Mutating a minibinder against a DUF2203 domain-containing protein

The target is a DUF2203 domain-containing protein: MERIFTLDEARALLPAVMREAAELIAARADLAEIDFERRTGGRSELGGLPELKGLQARIEEILSGWSEQGIEVKGIAPVLVDFPSLLDGVSVRLCWIEGERELGWYHRTELGFAGRRPL

The starting binder is: MYRLVFFLDKEVALFDKNYKIIFKSDTDDEDKNLDAVKAYIEENGIDPGKVIEIKIAKKDLELYLGR

Predicted structure:
Amino acid sequence: MERIFTLDEARALLPAVMREAAELIAARADLAEIDFERRTGGRSELGGLPELKGLQARIEEILSGWSEQGIEVKGIAPVLVDFPSLLDGVSVRLCWIEGERELGWYHRTELGFAGRRPL
Amino acid sequence: MYRLVFFLDKEVALFDKNYKIIFKSDTDDEDKNLDAVKAYIEENGIDPGKVIEIKIAKKDLELYLGR
């Protein structure tokens, strides 16, 4: 069952989401480095397959934690998350993309990212 | 919290809180691998209540990397 967030609830969660996203972004960058070196026959100072698998596990844990809270993950590179919500009885997504400093945008559920409007 | 992780290549592994590998079992039998990791947890006095299970849903790194 879809959890519906108020704006206040989503904004209260955003600082933790932003911290977790920063961890995901760092893990994603390390994963990209290890993956590149493995594919090209090189060795990364970041490690090999065991380290790559640990980064996968960290990213998956973050994504699963958001999903368990009812946060929808719409993208991983870049990180894009939505909080299902109702504004004046209309189904919307309160949305945040990596780099944004606050929860300042929404779109109607039917429109997706292209329909983003400021809150 | 420790992480008990199921990988798509059938490996089952235990990681510490910093995602450093502690123990793994990587035969072609996932159930056997899980049993080995559970035996390790018991033998080393690790509280099962401090173990989080994680199942890797996608083996294709393209999704994580936005490709």

All structures and outcomes described here are model predictions, not experimental results.

Step 1. Relative to the starting binder, our first parent, mutating Tyr19 to Glu and Ala57 to Asn makes the predicted interaction much weaker. In the parent, loop residue Tyr19 lies against target Gly54, Ala57 and Arg58 and hydrogen-bonds to target Glu61, while the binder's own Ala57 only grazes target Glu60. The variant cannot be placed reliably. Losing the ring is the likelier cause, although the mutations are not tested separately.

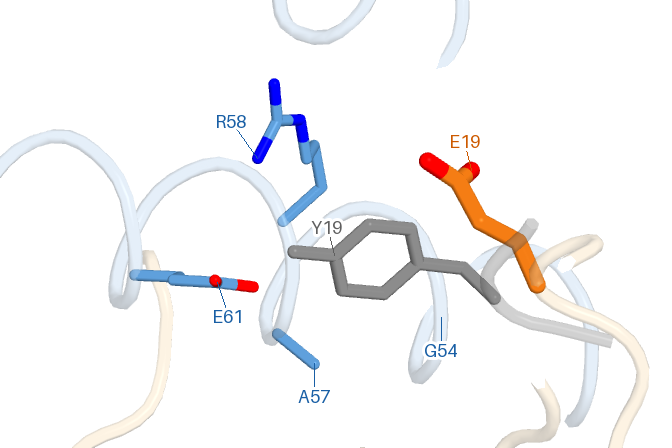
Binder Tyr19 to Glu, overlaid on the parent's pose, with the old side chain in gray, the new one in orange and target Gly54, Ala57, Arg58 and Glu61 in blue. The close-ups each come from a single predicted structure, whose polar contacts are dashed; the discussion ignores those that don't recur across predictions.

Step 2. If binder Glu11 is mutated to Met, affinity is expected to fall sharply. Glu11, on the second strand, forms a salt bridge with target Lys53, and without it the model finds no convincing arrangement of the complex. Methionine has similar reach but no charge, so this lone mutation suggests that the charge pairing matters. We keep the parent.

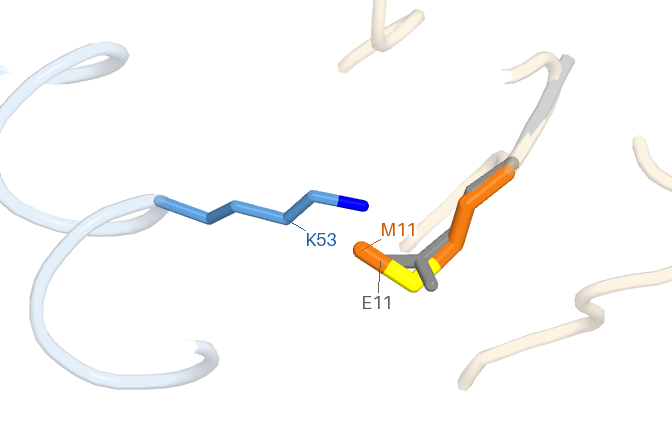
Binder Glu11 to Met, overlaid on the parent's pose beside target Lys53.

Step 3. When Asp9 to Glu and Arg67 to Tyr are modeled in the binder, the complex is destabilized. Both loop residues form salt bridges in the parent: Asp9 with target Lys53, and Arg67 with target Asp35, close to the like charge of target Arg39. The variant's placement is uncertain. A longer acid may fit less well, or tyrosine may give up a useful attraction.

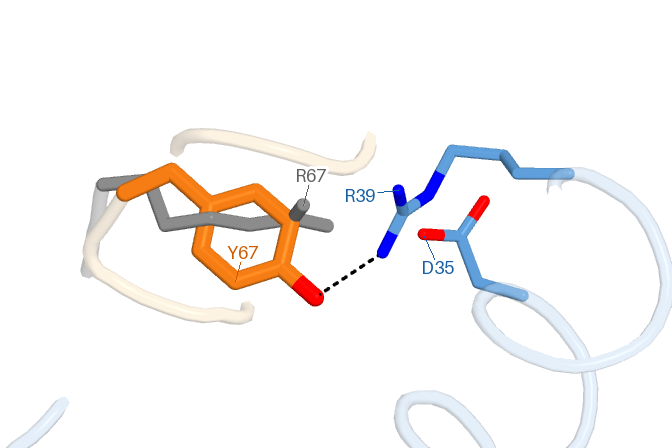
Binder Arg67 to Tyr, with target Asp35 and Arg39.

Step 4. The entry here is the binder's Tyr64 to Leu variant, and the predicted verdict is an improved binder. On the second helix, Tyr64 touches target Leu31, Gln56, Ile59 and Ile76 and hydrogen-bonds to target Glu60. Leucine gives up that bond and rests against target Arg28, Ile59 and Ile76. Elsewhere, binder Glu11 and Phe15 gain packing against target Lys53, and the backbone of binder Ala57 bonds to target Glu60, while binder Leu61 and Leu65 lose touch with target Leu31 and Ala32, respectively. A smaller aliphatic side chain may let the binder settle better on this largely hydrophobic patch. The variant becomes the parent.

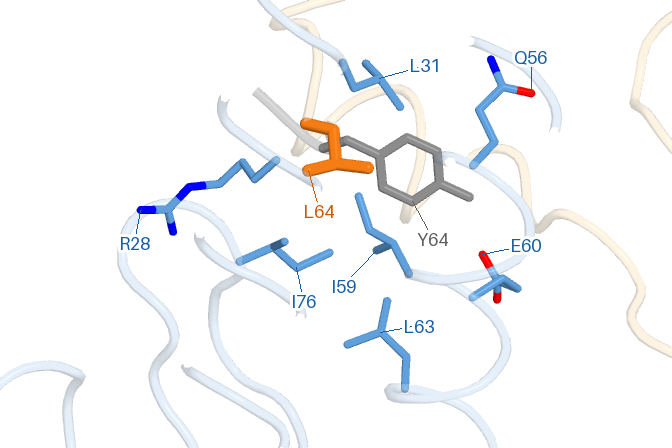
Binder Tyr64 to Leu, among target Arg28, Leu31, Gln56, Ile59, Glu60, Leu63 and Ile76.

Step 5. We assess binder Leu61 to Tyr with Arg67 to Tyr, and the computed verdict is a large loss. In this parent, Leu61 leans on target Gln56 from the second helix, and Arg67 has no lasting partner. No dependable complex emerges for the variant. The ring at position 61 may be too bulky, but Tyr67 also appears in the loss at step 3 and could share the blame.

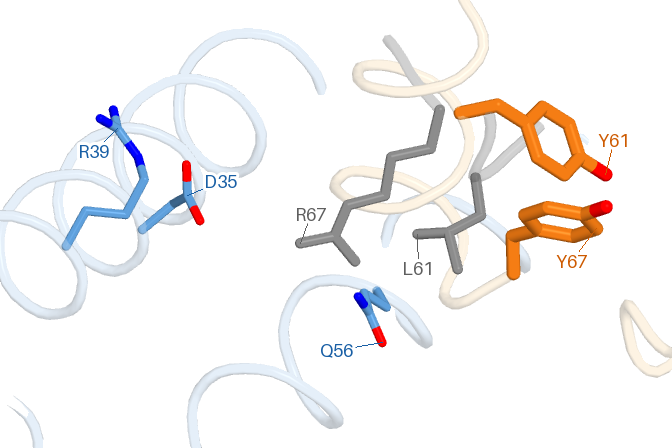
Binder Leu61 to Tyr and Arg67 to Tyr, with target Asp35, Arg39 and Gln56.

Step 6. Our model suggests that binder Phe15 to Ile with Tyr19 to Asp severely hinders recognition of the target. The parent's rings together cover target Lys53, Gly54, Ala57 and Arg58. The variant docks differently: Ile15 makes no stable contact, and Asp19 forms a salt bridge with target Lys53 and a hydrogen bond with target Gln56. Glycine and alanine leave a shallow helix surface that suits broad rings, and the new polar contacts apparently cannot replace that packing.

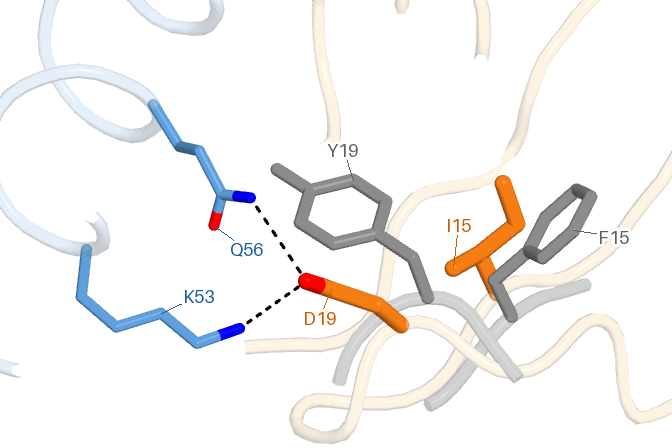
Binder Tyr19 to Asp and Phe15 to Ile, with the parent overlaid on the new pose near target Lys53 and Gln56.

Step 7. Compared with the parent, binder Ile52 to Asn makes the modeled interaction far weaker. Ile52 sits on the fourth strand against target Glu61, and the variant has no trustworthy placement. Isoleucine favors strands, whereas asparagine is polar and a poor strand former, so the cost may involve the binder's own fold as well as the contact.

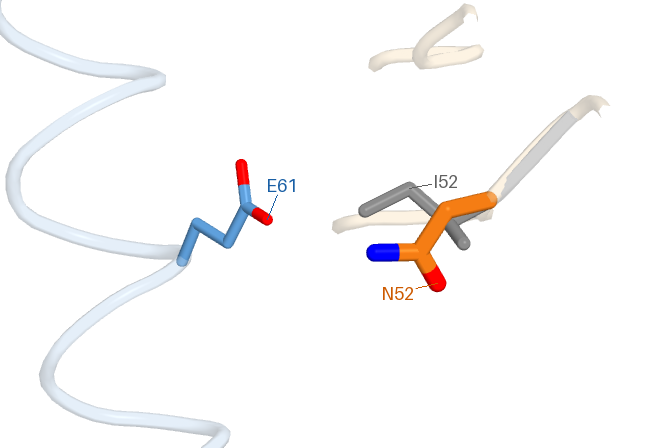
Binder Ile52 to Asn, overlaid on the parent's pose beside target Glu61.

Step 8. With binder Asp9 to Val and Leu64 to Lys, predicted affinity drops steeply. In the parent, Asp9 pairs with target Lys53, and Leu64 nestles against target Arg28, Ile59 and Ile76. The model cannot position the variant with confidence. Either mutation could be responsible: valine cannot form the salt bridge, and lysine would bring a positive charge to hydrophobic residues and an arginine.

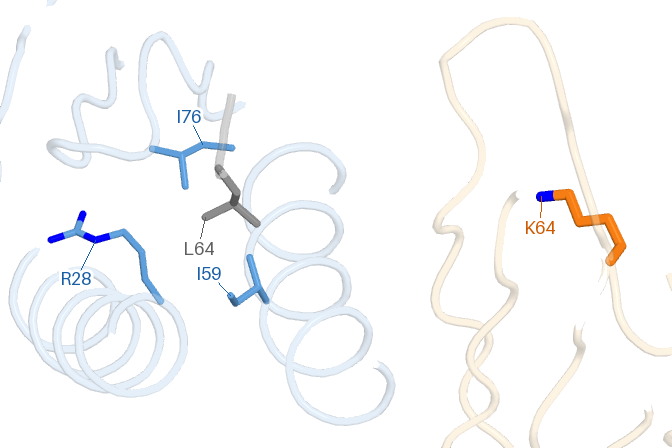
Binder Leu64 to Lys, overlaid on the parent's pose with target Arg28, Ile59 and Ile76.

Step 9. Modeling binder Phe15 to Tyr with Ile54 to Glu gives a less stable complex. The parent's Phe15 covers target Lys53 and Gly54, and its Ile54, on the fourth strand, lies across target Glu60 and Glu61. The variant adopts another pose, in which Tyr15 has no consistent contact and Glu54 just brushes target Lys74, Gly75 and Ile76. Repulsion from the target's glutamates plausibly drives the move, although the added hydroxyl may contribute.

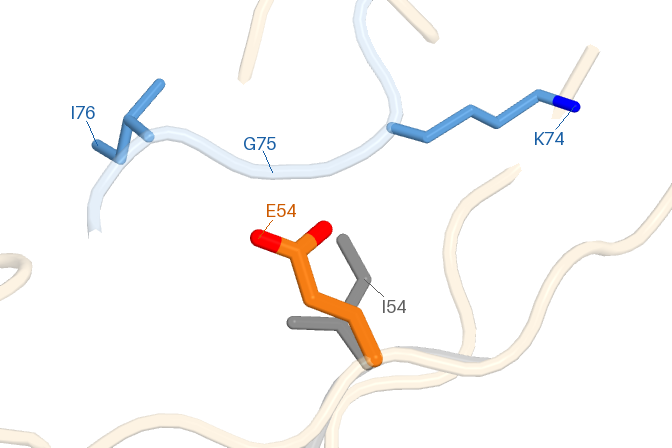
Binder Ile54 to Glu, with the parent overlaid on the new pose near target Lys74, Gly75 and Ile76.

Step 10. For the binder variant carrying Ile21 to Val and Asp60 to Thr, the verdict is improved predicted binding. Loop position 21 has no regular contact with either side chain. On the second helix, binder Asp60 presses against target Glu60 and Leu63, putting like charges together. Threonine keeps that packing and replaces the repulsion with a hydrogen bond to target Glu60, making it the likelier source of the gain, though it is not tested alone. Both mutations carry forward.

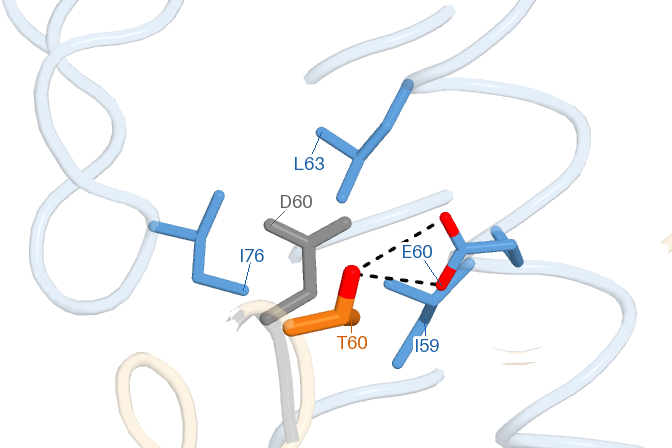
Binder Asp60 to Thr, with target Ile59, Glu60, Leu63 and Ile76.

Step 11. Evaluating binder Ile56 to His with Leu61 to Ser returns a large predicted loss. In the parent, loop residue Ile56 fits against target Gln56 and Glu60, and Leu61 also meets target Gln56. The variant sits differently, with His56 disengaged and Ser61 scarcely reaching target Glu60. Making both hydrophobic side chains polar may remove the support for this part of the binder.

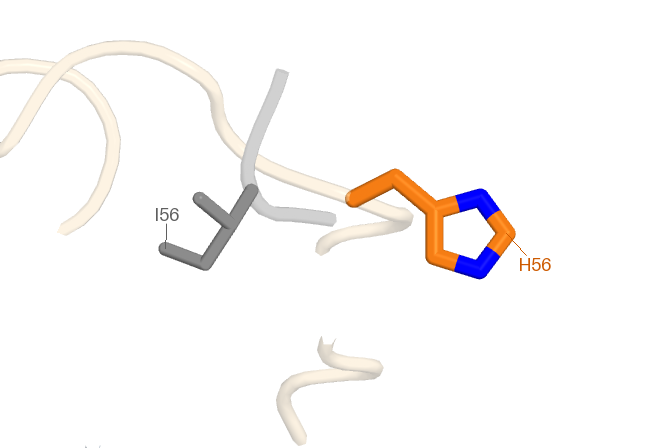
Binder Ile56 to His, with the parent overlaid on the new pose and no target residue near enough to draw.

Step 12. The model indicates that binder Ala57 to Lys with Leu61 to Ser enhances recognition. Lys57 keeps the loop's backbone hydrogen bond to target Glu60 and adds packing against it, perhaps helped by opposite charges, although no salt bridge appears. Binder Ser61 only skims target Gln56, and binder Leu64 loses contact with target Arg28. Since serine is tolerated here, His56 looks like the main problem in step 11. This variant is the new parent.

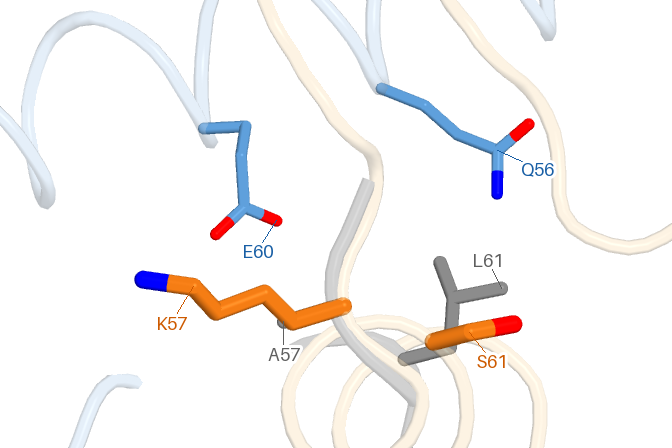
Binder Ala57 to Lys and Leu61 to Ser, with target Gln56 and Glu60.

Step 13. Relative to this parent, binder Arg3 to Lys with Tyr19 to His weakens the predicted interaction. Lys3, on the first strand, preserves the salt bridge to target Glu61 and packs against it. His19 retains target Arg58 but loses target Gly54, Ala57 and the hydrogen bond to Glu61. Binder Glu11 and Phe15 also stop packing against target Lys53, and binder Lys57 loses its backbone bond, despite some new contacts elsewhere. The smaller ring seems the more probable cause.

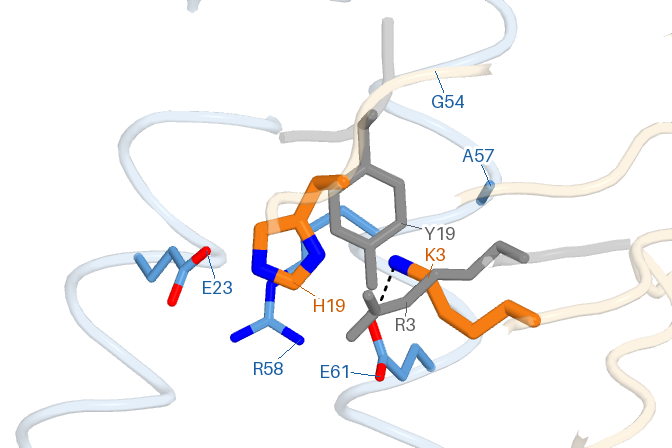
Binder Tyr19 to His and Arg3 to Lys, with target Glu23, Gly54, Ala57, Arg58 and Glu61.

Step 14. If the binder takes Tyr19 to Asp and Thr60 to Asn, affinity is expected to decrease greatly. Asn60 keeps threonine's hydrogen bond and packing with target Glu60 and also reaches target Ile76. Asp19 holds none of the tyrosine's contacts, and binder Phe15 slips off target Lys53. The contacts therefore point mainly to position 19.

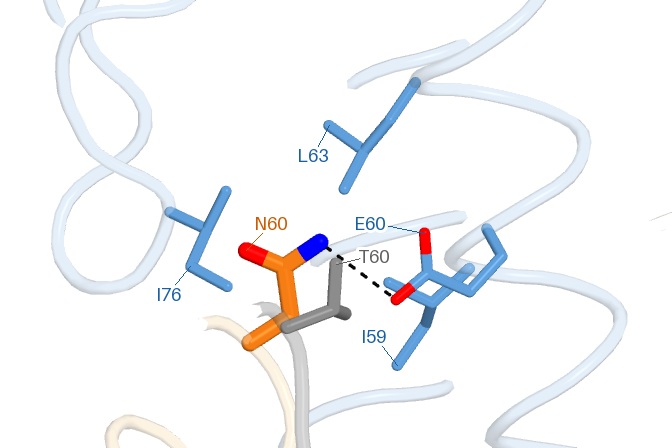
Binder Thr60 to Asn, with target Ile59, Glu60, Leu63 and Ile76.

Step 15. When binder Phe7 to Arg and Leu65 to Thr are modeled, the complex is strongly destabilized. Phe7, on the first strand, rests on target Lys53. Arginine still does, and hydrogen-bonds to target Gln56, but it brings a like charge to that lysine. Binder Lys24 now approaches the same lysine, and binder Asp9 loses its salt bridge. On the second helix, Thr65 hardly reaches target Leu31 and Asp35, where leucine packs. Repulsion and lost packing probably both contribute.

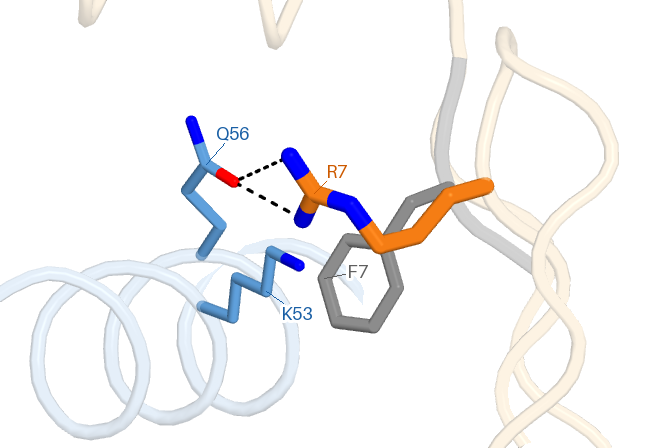
Binder Phe7 to Arg, with target Lys53 and Gln56.

Step 16. This entry combines binder Lys57 to His with Leu65 to Ser, and the computed verdict is an impaired binder. Like the lysine, His57 touches and hydrogen-bonds to target Glu60. Ser65, however, loses leucine's hold on target Leu31 and Asp35. Together with step 15, this suggests that short polar side chains cannot span the gap from position 65.

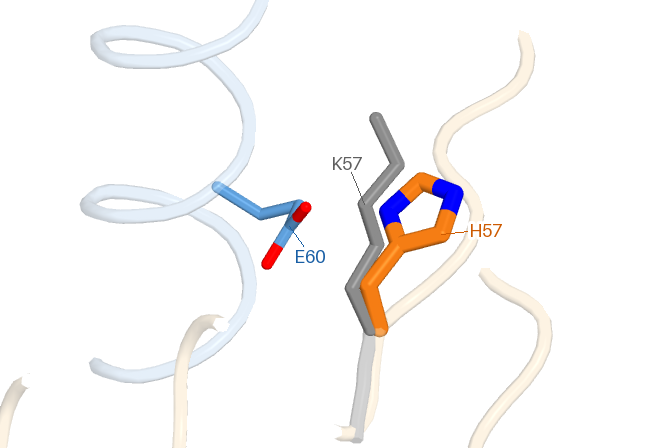
Binder Lys57 to His, with target Glu60.

Step 17. We evaluate binder Tyr19 to Lys with Ser61 to Gln, and the prediction is a heavy loss. Gln61 turns a glancing contact with target Gln56 into a hydrogen bond. Lys19 gives up the ring's contacts and places a positive charge near target Arg58, while binder Phe15 leaves target Lys53. These costs appear to outweigh any benefit of the new bond.

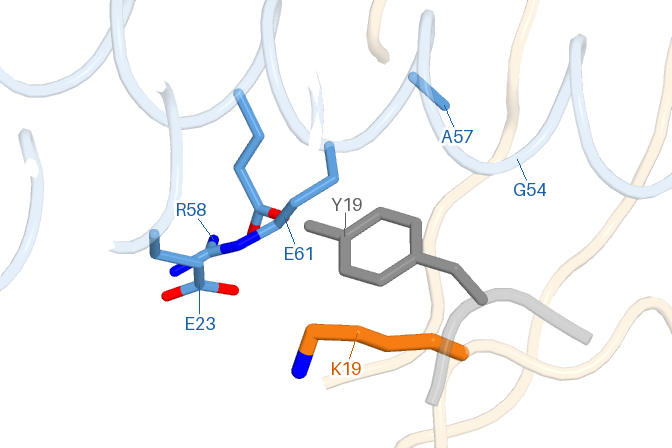
Binder Tyr19 to Lys, with target Glu23, Gly54, Ala57, Arg58 and Glu61.

Step 18. Our model suggests that binder Tyr19 to Trp with Leu65 to Met hinders recognition. Met65 keeps target Leu31 and Asp35 and adds target Leu52. Trp19 still covers target Ala57 and Arg58 but loses target Gly54 and the hydrogen bond to Glu61, and binder Phe15 again parts from target Lys53. An aromatic ring alone seems insufficient at position 19, although an effect of methionine cannot be excluded.

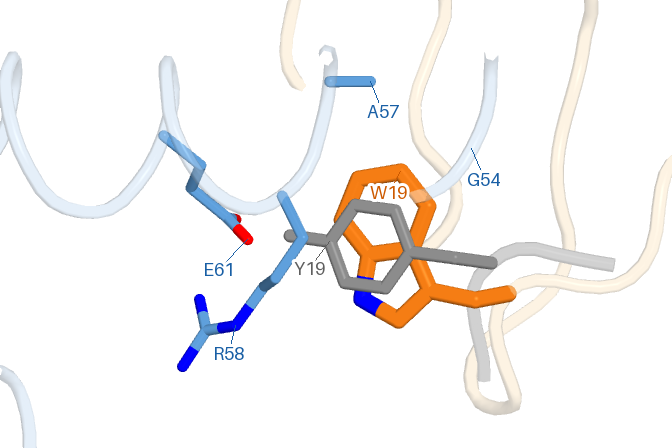
Binder Tyr19 to Trp, with target Gly54, Ala57, Arg58 and Glu61.

The best design is the parent made in step 12, which is predicted to bind far better than the start. It carries Ile21 to Val, Ala57 to Lys, Asp60 to Thr, Leu61 to Ser and Tyr64 to Leu.

Its sequence is: MYRLVFFLDKEVALFDKNYKVIFKSDTDDEDKNLDAVKAYIEENGIDPGKVIEIKIKKKTSELLLGR

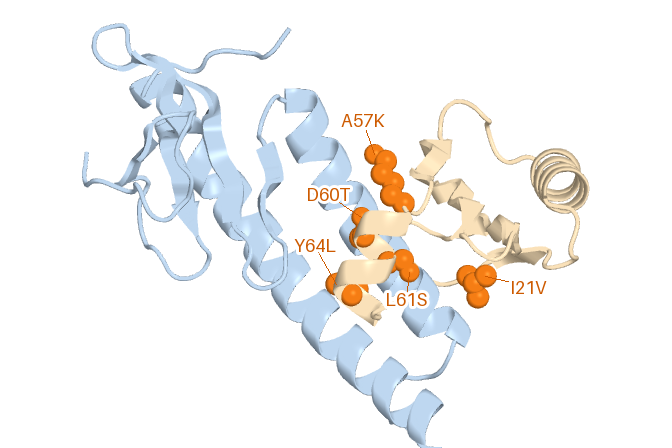
The final complex, with the target in pale blue, the binder in pale orange and the side chains that differ from the start as orange spheres.

On this target, the predictions favor aromatic cover for the helix surface around its Gly54 and Ala57, supplied by binder Phe15 and Tyr19. Tyrosine also hydrogen-bonds to target Glu61, which pairs with binder Arg3. Every variant replacing Tyr19 fares worse, though each carries a second mutation. Around target Lys53, the preferred binder residues are the acids Asp9 and Glu11, with Phe7 packed alongside.

Near target Glu60 and Glu61, the model favors isoleucine at binder positions 52, 54 and 56, a neutral hydrogen-bonding residue such as threonine at 60, and apparently lysine at 57. The patch formed by target Leu31, Ile59 and Ile76 suits leucines at binder positions 63 to 65, with leucine preferred over tyrosine at 64. Binder position 61 can be small.

The predictions argue against positive charges facing target Lys53 or Arg58, acids facing target Glu60, and polar replacements for the binder's main hydrophobic contacts. The evidence is most direct for binder Glu11, Ile52 and Leu64, whose positions are each mutated alone, while the other preferences are inferred from contacts and paired mutations.